The starting design is a 70-residue helical minibinder that lays its second and third helices against a MarR family winged helix-turn-helix transcriptional regulator from Devosiaceae. The structures and binding effects described here are computed, and none has been measured.

Target: MSNSMSALRRLIRANLLFIDHQREINAALMNTFLGVATYCNDPDIKDPLSIKELAKRLDLAPSTVSRHLRYLGHWQRKGVPGMGLVETMRSPHDDRAKHVRLTPEGEALLVRLMRILD

Starting design: MEPREMTLEELEARAREVAARAAAGDLSDESVSYGFELFSVYQNRARENYEAHERAYPIFREFVAPVRAR

In silico complex, binder last:
Amino acid sequence: MSNSMSALRRLIRANLLFIDHQREINAALMNTFLGVATYCNDPDIKDPLSIKELAKRLDLAPSTVSRHLRYLGHWQRKGVPGMGLVETMRSPHDDRAKHVRLTPEGEALLVRLMRILD
Amino acid sequence: MEPREMTLEELEARAREVAARAAAGDLSDESVSYGFELFSVYQNRARENYEAHERAYPIFREFVAPVRAR
């Protein structure tokens, strides 16, 4: 059994983890979550990526990433809960900055994902 | 006591204990699962209060760091 077959099985398990969490998930939405985990979630980052910069890294329109962050966040829209995996924080010391990071639920999902991929 | 039954002050105290135990090597699946449940309740309870949320987040990072490294 080659290492490429093991990698394919790990990818299937990772996809099932996301599908189990949200049946209507698609690859672009999954990539937005992974992009937040990869580029935005480091507590030592002083200049986190803007939504525009994140969208560029993911090859998505900024409006698409904004919509994804709502689906992944606490509220998709008024009165409609999101997945609760990410949050946007606004510092009272910087009235224009938004900082995207993982919630405890998002971190738990990432830990499970990383164990699958290891 | 279940995290949902705790006050915000009880959640903070328990969160500091859980983070300290994780840093000391208490990283069993049961302990990690409890920790994520506890921090989910704590952060959600603190969500509408910026100061409480900013107090909770560093404690959570102390917990997550050793979990990710196990």

The binder's Phe36, Phe39, Gln43, Phe60 and Val67 rest on a target helix running from Pro104 through Val111, with Ser40, Arg61 and Arg68 reaching its glutamates. Nearby, the binder's Asp29 pairs with target Arg115. At the other end, the binder's Tyr50, His53, Glu54 and Tyr57 meet the target's strands and adjoining loop, and Arg47 meets target His74. Substitutions are always in the binder, and each variant is compared with the baseline, the best design so far.

The first variant is Phe39Ala+Phe60Tyr+Arg70Asn. Both phenylalanines lie against target Pro104, Phe60 also touches Glu107, and Arg70 sits near the like-charged target Arg115. The result is a large predicted loss. Ala39 and Tyr60 keep the same partners, while Asn70 only grazes Arg115. Alanine probably covers the proline less well than a ring does, though the substitutions cannot be judged separately.

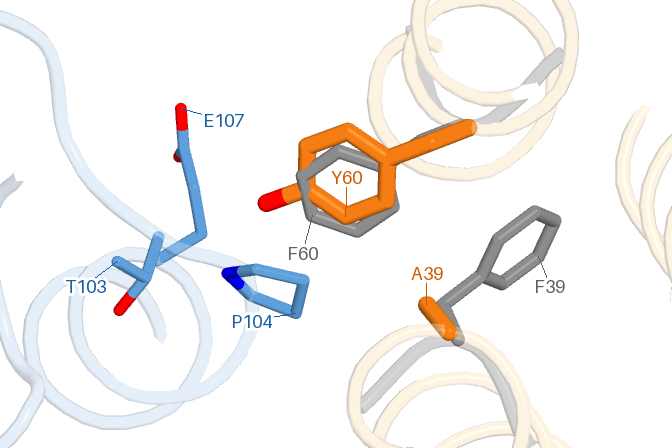
Phe60Tyr and Phe39Ala near target Pro104 and Glu107, with old side chains gray, new ones orange and target residues blue. Dashes in these pictures mark polar contacts in a single prediction; some don't hold up in repeat predictions, and the text doesn't count them.

Arg68Asn replaces a third-helix arginine that forms a salt bridge with target Glu107. It is expected to hurt. Asn68 only brushes Glu107 and Val111, suggesting that this position needs arginine's reach, its charge or both.

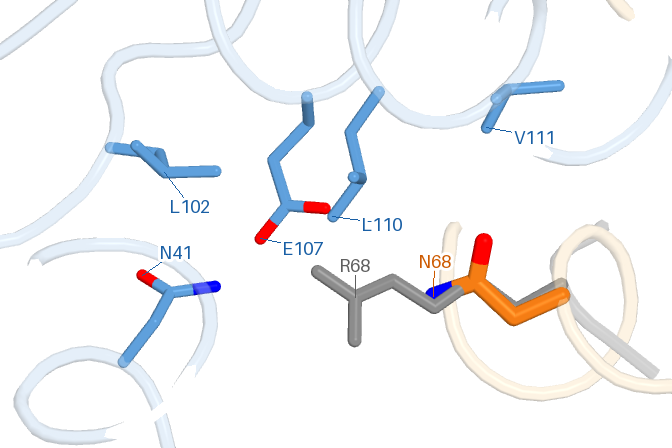
Arg68Asn beside target Glu107 and Val111.

Glu54Asp shortens the acid paired with Arg101 on a target strand. This is a predicted loss. Asp54 holds no steady contact: the charge is the same, but one methylene less apparently leaves it out of range.

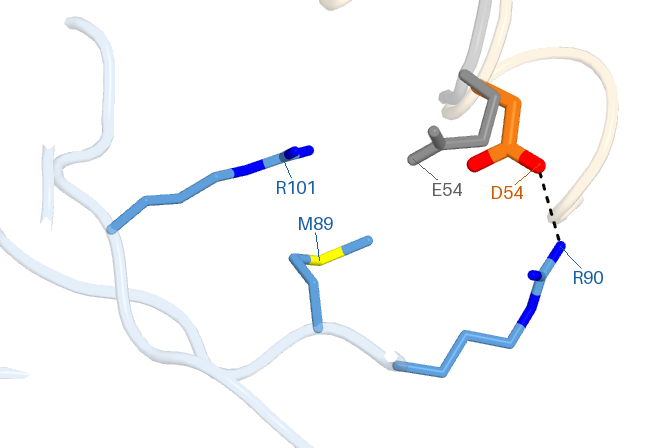
Glu54Asp with target Met89, Arg90 and Arg101.

Phe36Val alters the second-helix ring that covers target Glu107, Ala108 and Val111. The predicted loss is large, and the binder can no longer be placed reliably. Valine is hydrophobic too, but is probably too small to span this patch.

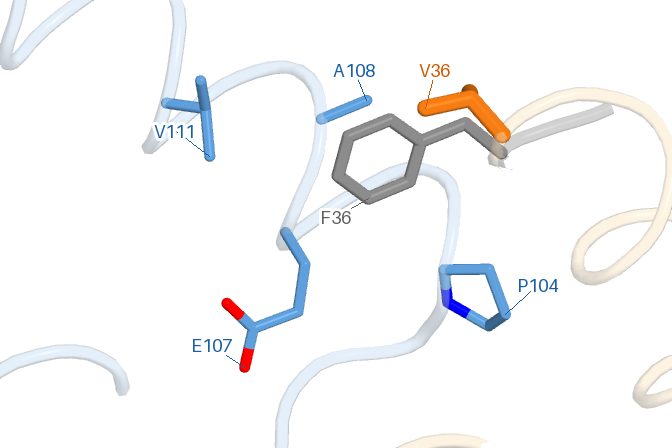
Phe36Val, overlaid on the baseline pose, with target Glu107, Ala108 and Val111.

Gln43Phe+Tyr50Trp+Phe60Asn changes two residues on target Pro104, along with the tyrosine against target Ser91 and Pro92. Together they are expected to hurt badly. No dependable binding arrangement emerges. Losing the Phe60 ring is a plausible cause, as is crowding by either new ring.

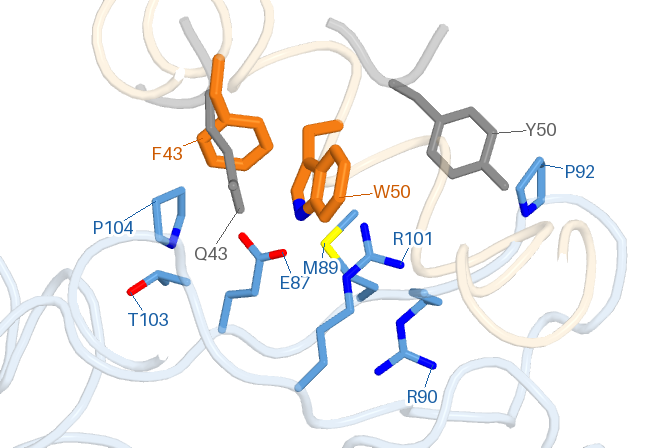
Tyr50Trp and Gln43Phe, overlaid on the baseline pose, near target Met89, Pro92 and Pro104.

In Gln43Trp+His53Arg+Pro66Val, Gln43 starts on target Pro104, His53 hydrogen-bonds to target Glu87 and Arg101 and touches Met89, and Pro66 has no steady partner. Predicted binding is about unchanged, so the baseline stays. Trp43 keeps Pro104 and adds packing and a hydrogen bond with Glu87. Arg53 forms a salt bridge with Glu87 but approaches the positive Arg101, Val66 stays free, and the binder's Ser40 stops packing on target Glu105. The benefits and costs may cancel.

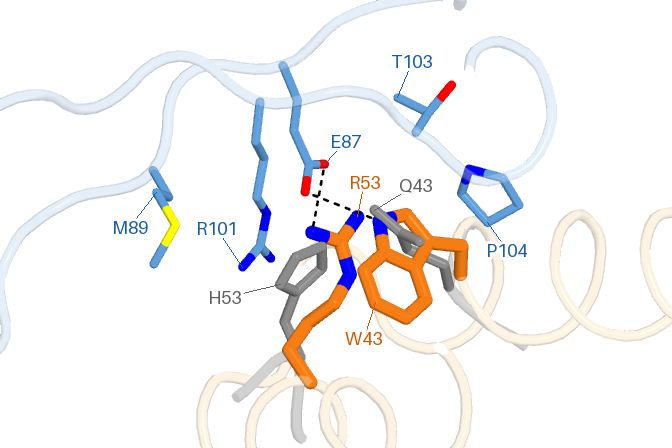
Gln43Trp and His53Arg with target Glu87, Arg101 and Pro104.

Phe36Trp+Glu54Tyr+Tyr57Glu enlarges the ring over target Ala108 and exchanges the acid and the aromatic that both meet target Arg101. A large predicted loss follows, with the binder's position left uncertain. The acid and ring may not be interchangeable, or tryptophan may not fit.

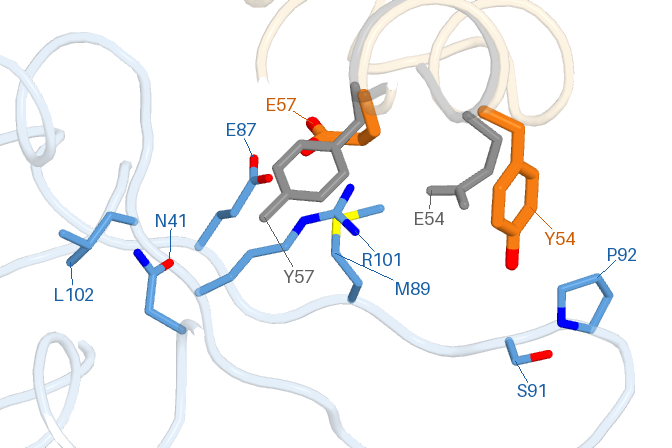
Tyr57Glu and Glu54Tyr, overlaid on the baseline pose, around target Met89 and Arg101.

Ser40Met+Arg70Met replaces the serine hydrogen-bonded to target Glu105 and the loop arginine near target Arg115. The pair is expected to hurt. Met40 lies on Pro104 and Glu105 without that hydrogen bond, and Met70 scarcely reaches Arg115. The binder's Tyr50 picks up target Met89, but its Asp29 loses the salt bridge to Arg115. The lost polar contacts may outweigh the added packing.

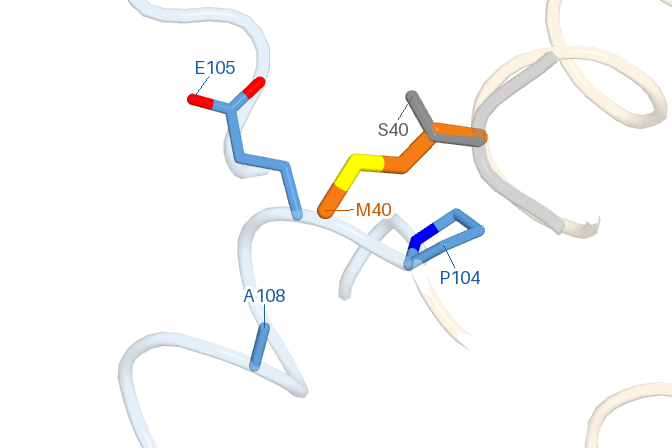
Ser40Met beside target Pro104, Glu105 and Ala108.

Phe39Asp+Arg47Val+Arg70Met changes a ring on target Pro104, the arginine that packs against and hydrogen-bonds to target His74, and again the neighbor of target Arg115. The predicted loss is severe, with no trustworthy placement. Aspartate seems a poor partner for a nonpolar proline ring, and valine cannot offer arginine's side-chain hydrogen bond.

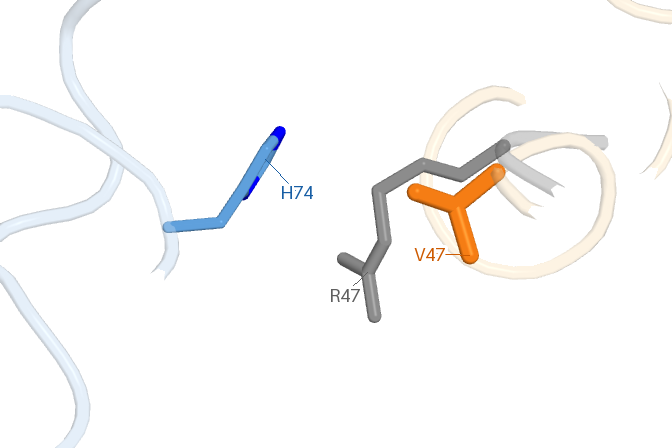
Arg47Val, overlaid on the baseline pose, with target His74.

Pro58Arg removes a proline from the third helix, at a position with no steady target contact. It is expected to help and joins the baseline. Arg58 has no steady contact either, though the binder's Tyr50 now packs on target Met89. That contact also appeared with Ser40Met+Arg70Met, so it is an incomplete explanation. Proline interrupts helical hydrogen bonding, and replacing it may steady the helix.

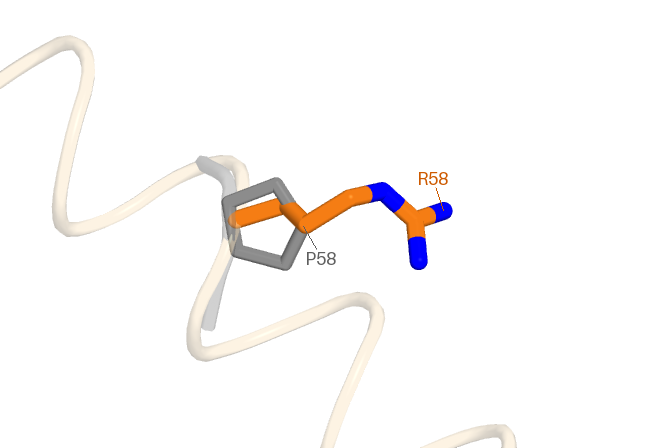
Pro58Arg, with no target residue close enough to be drawn.

Phe39Tyr+Arg47Pro+Arg70Gln revisits the positions facing target Pro104, His74 and Arg115. This combination is expected to hurt a great deal. Tyr39 stays on Pro104, Pro47 loses His74, and Gln70 hardly meets Arg115. The binder shifts, pulling Tyr50 off target Ser91 and Phe60 off target Pro104 and Glu107. Proline may distort the second helix, and the added hydroxyl may also fit poorly.

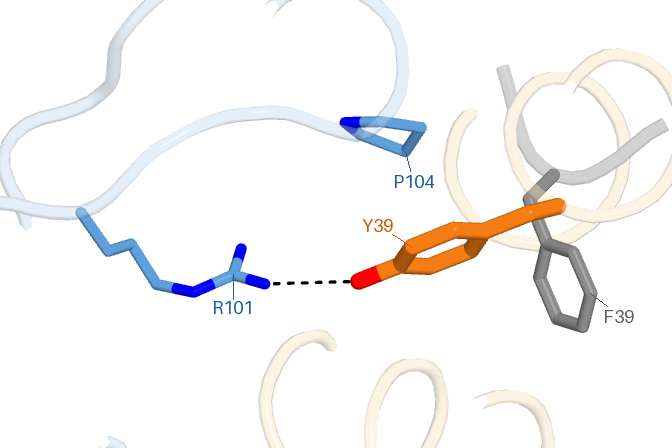
Phe39Tyr with target Arg101 and Pro104.

Phe36Ile+Arg47Pro replaces the ring now on target Glu107 and Ala108, plus the partner of target His74. It gives a predicted loss. Ile36 touches Pro104 and Ala108, and Pro47 has no steady contact. The setback is milder than the preceding one, so Arg47Pro alone is unlikely to explain that larger loss. Isoleucine may also fill position 36 better than valine, although the backgrounds differ.

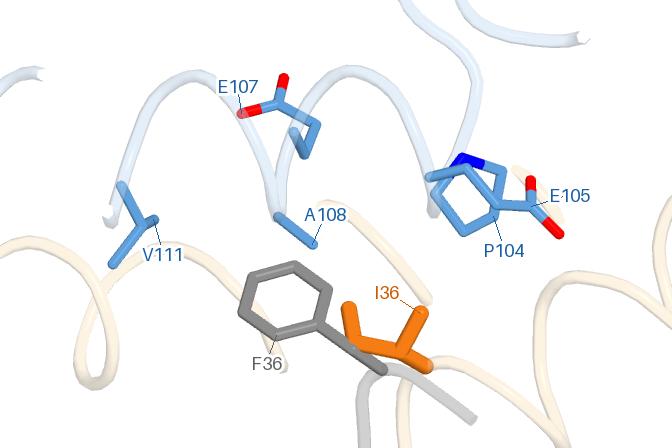
Phe36Ile with target Pro104, Glu107 and Ala108.

Ser40His+Val67Thr changes the hydrogen-bond donor to target Glu105 and the valine against target Val111. A large loss is predicted, and the complex has no reliable arrangement. Histidine may be too bulky for the serine's place, while threonine would bring a hydroxyl to a nonpolar contact.

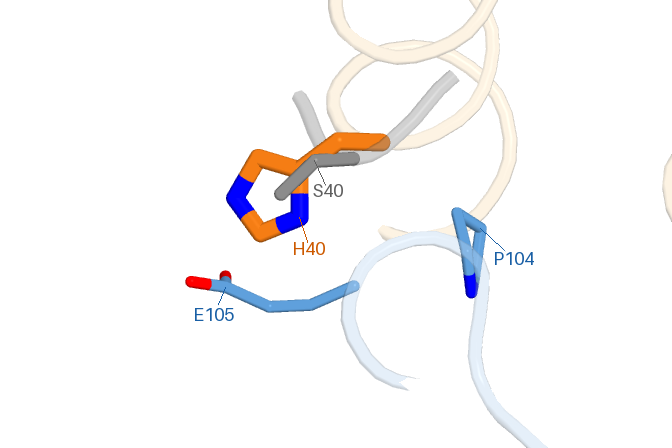
Ser40His, overlaid on the baseline pose, beside target Pro104 and Glu105.

Asn44Glu+Val64Leu alters a second-helix residue with no steady partner and a third-helix valine that packs on target Glu107. The pair brings a predicted gain and is carried forward. Glu44 remains free and Leu64 stays on Glu107, while the binder's Arg61 gives up its salt bridge to that glutamate. Leucine may cover Glu107's aliphatic stem better, and both new residues generally favor helices, but neither can be credited alone.

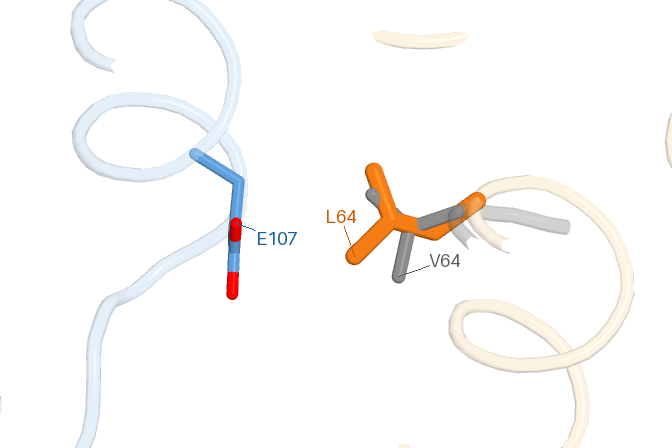
Val64Leu against target Glu107.

Gln43Lys+Glu54Met+Tyr57Phe changes a contact with target Pro104 and both the acid and the ring at target Arg101. It is expected to hurt heavily, leaving the binding mode unresolved. Methionine cannot form the salt bridge, which fits the earlier losses at position 54, though the lysine or the missing hydroxyl could contribute.

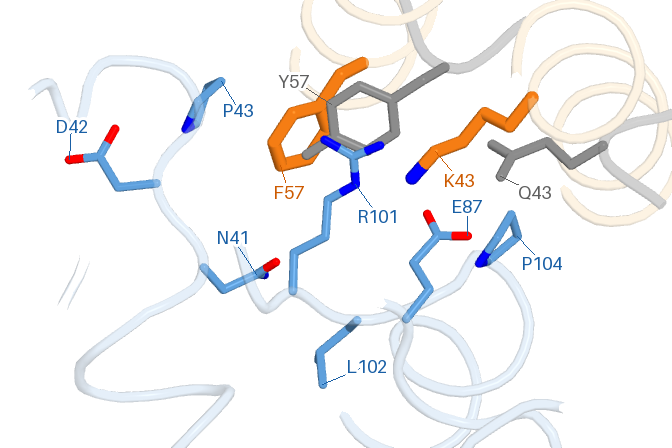
Gln43Lys and Tyr57Phe, overlaid on the baseline pose, near target Glu87, Arg101 and Pro104.

Leu64His replaces the newly adopted leucine on target Glu107. The outcome is a large predicted loss. His64 packs on Glu107 and even hydrogen-bonds to it, and the binder's Gln43 gains a hydrogen bond to target Glu87 and packing on Thr103. However, the binder's Ser40 loses its hold on target Glu105. The polar ring may seat the helices less well, at a cost the new hydrogen bonds do not repay.

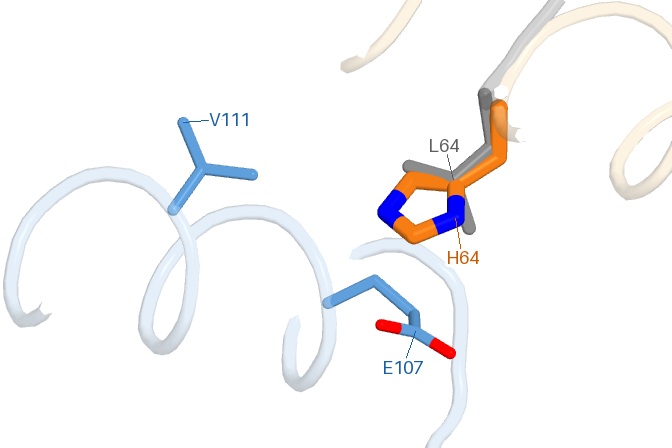
Leu64His with target Glu107 and Val111.

Tyr42Glu+Arg55Lys+Arg61Gln changes two residues without steady target contacts and an arginine that now rests on Pro43 in a target loop. The set is expected to help and becomes the baseline. Glu42 and Lys55 stay free, Gln61 keeps Pro43, and the binder's Tyr57 now packs on that proline too. A smaller residue at 61 may let the tyrosine settle there, but the other substitutions could matter as well.

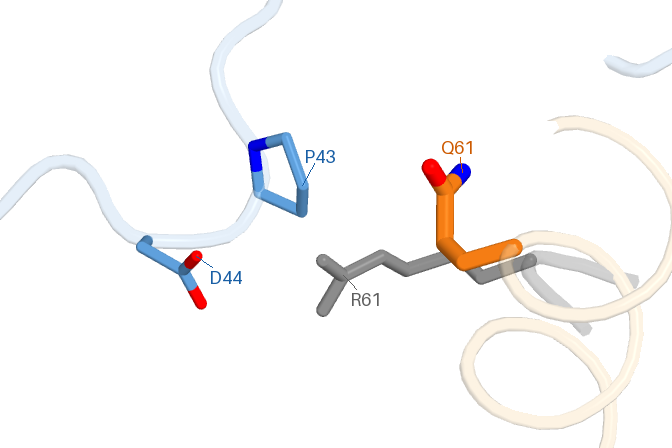
Arg61Gln beside target Pro43 and Asp44.

This is the best design overall, carrying Tyr42Glu+Asn44Glu+Arg55Lys+Pro58Arg+Arg61Gln+Val64Leu. It shows a large predicted gain over the start, with a confidently modelled interface.

Final design: MEPREMTLEELEARAREVAARAAAGDLSDESVSYGFELFSVEQERARENYEAHEKAYRIFQEFLAPVRAR

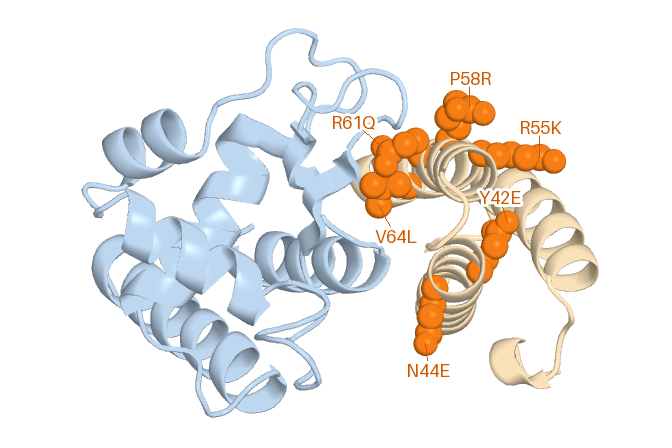
The final complex, with the target pale blue, the binder pale orange and side chains that differ from the start as orange spheres.

Against this target, the predictions favor nonpolar cover for the helix from Pro104 to Val111: phenylalanine at binder position 36 and leucine at 64, supported by Phe39, Phe60 and Val67. They also favor long charged side chains, with Glu54 reaching target Arg101 and Arg68 reaching target Glu107. The best design keeps the binder's small Ser40 on target Glu105, Arg47 on His74, Asp29 on Arg115, and Tyr50 and Tyr57 on the strands and loops. Evidence is firmest for positions 36, 54, 64 and 68, each changed alone.

The predictions argue against shrinking Phe36, shortening the salt-bridging residues, placing histidine at 64, or having proline at 58 and probably at 47. Removing the like charge at 70 never helps in the combinations tried. The predicted gains come from helix-friendly substitutions in and around the interface that leave its main aromatic contacts and the Glu54 and Arg68 salt bridges in place.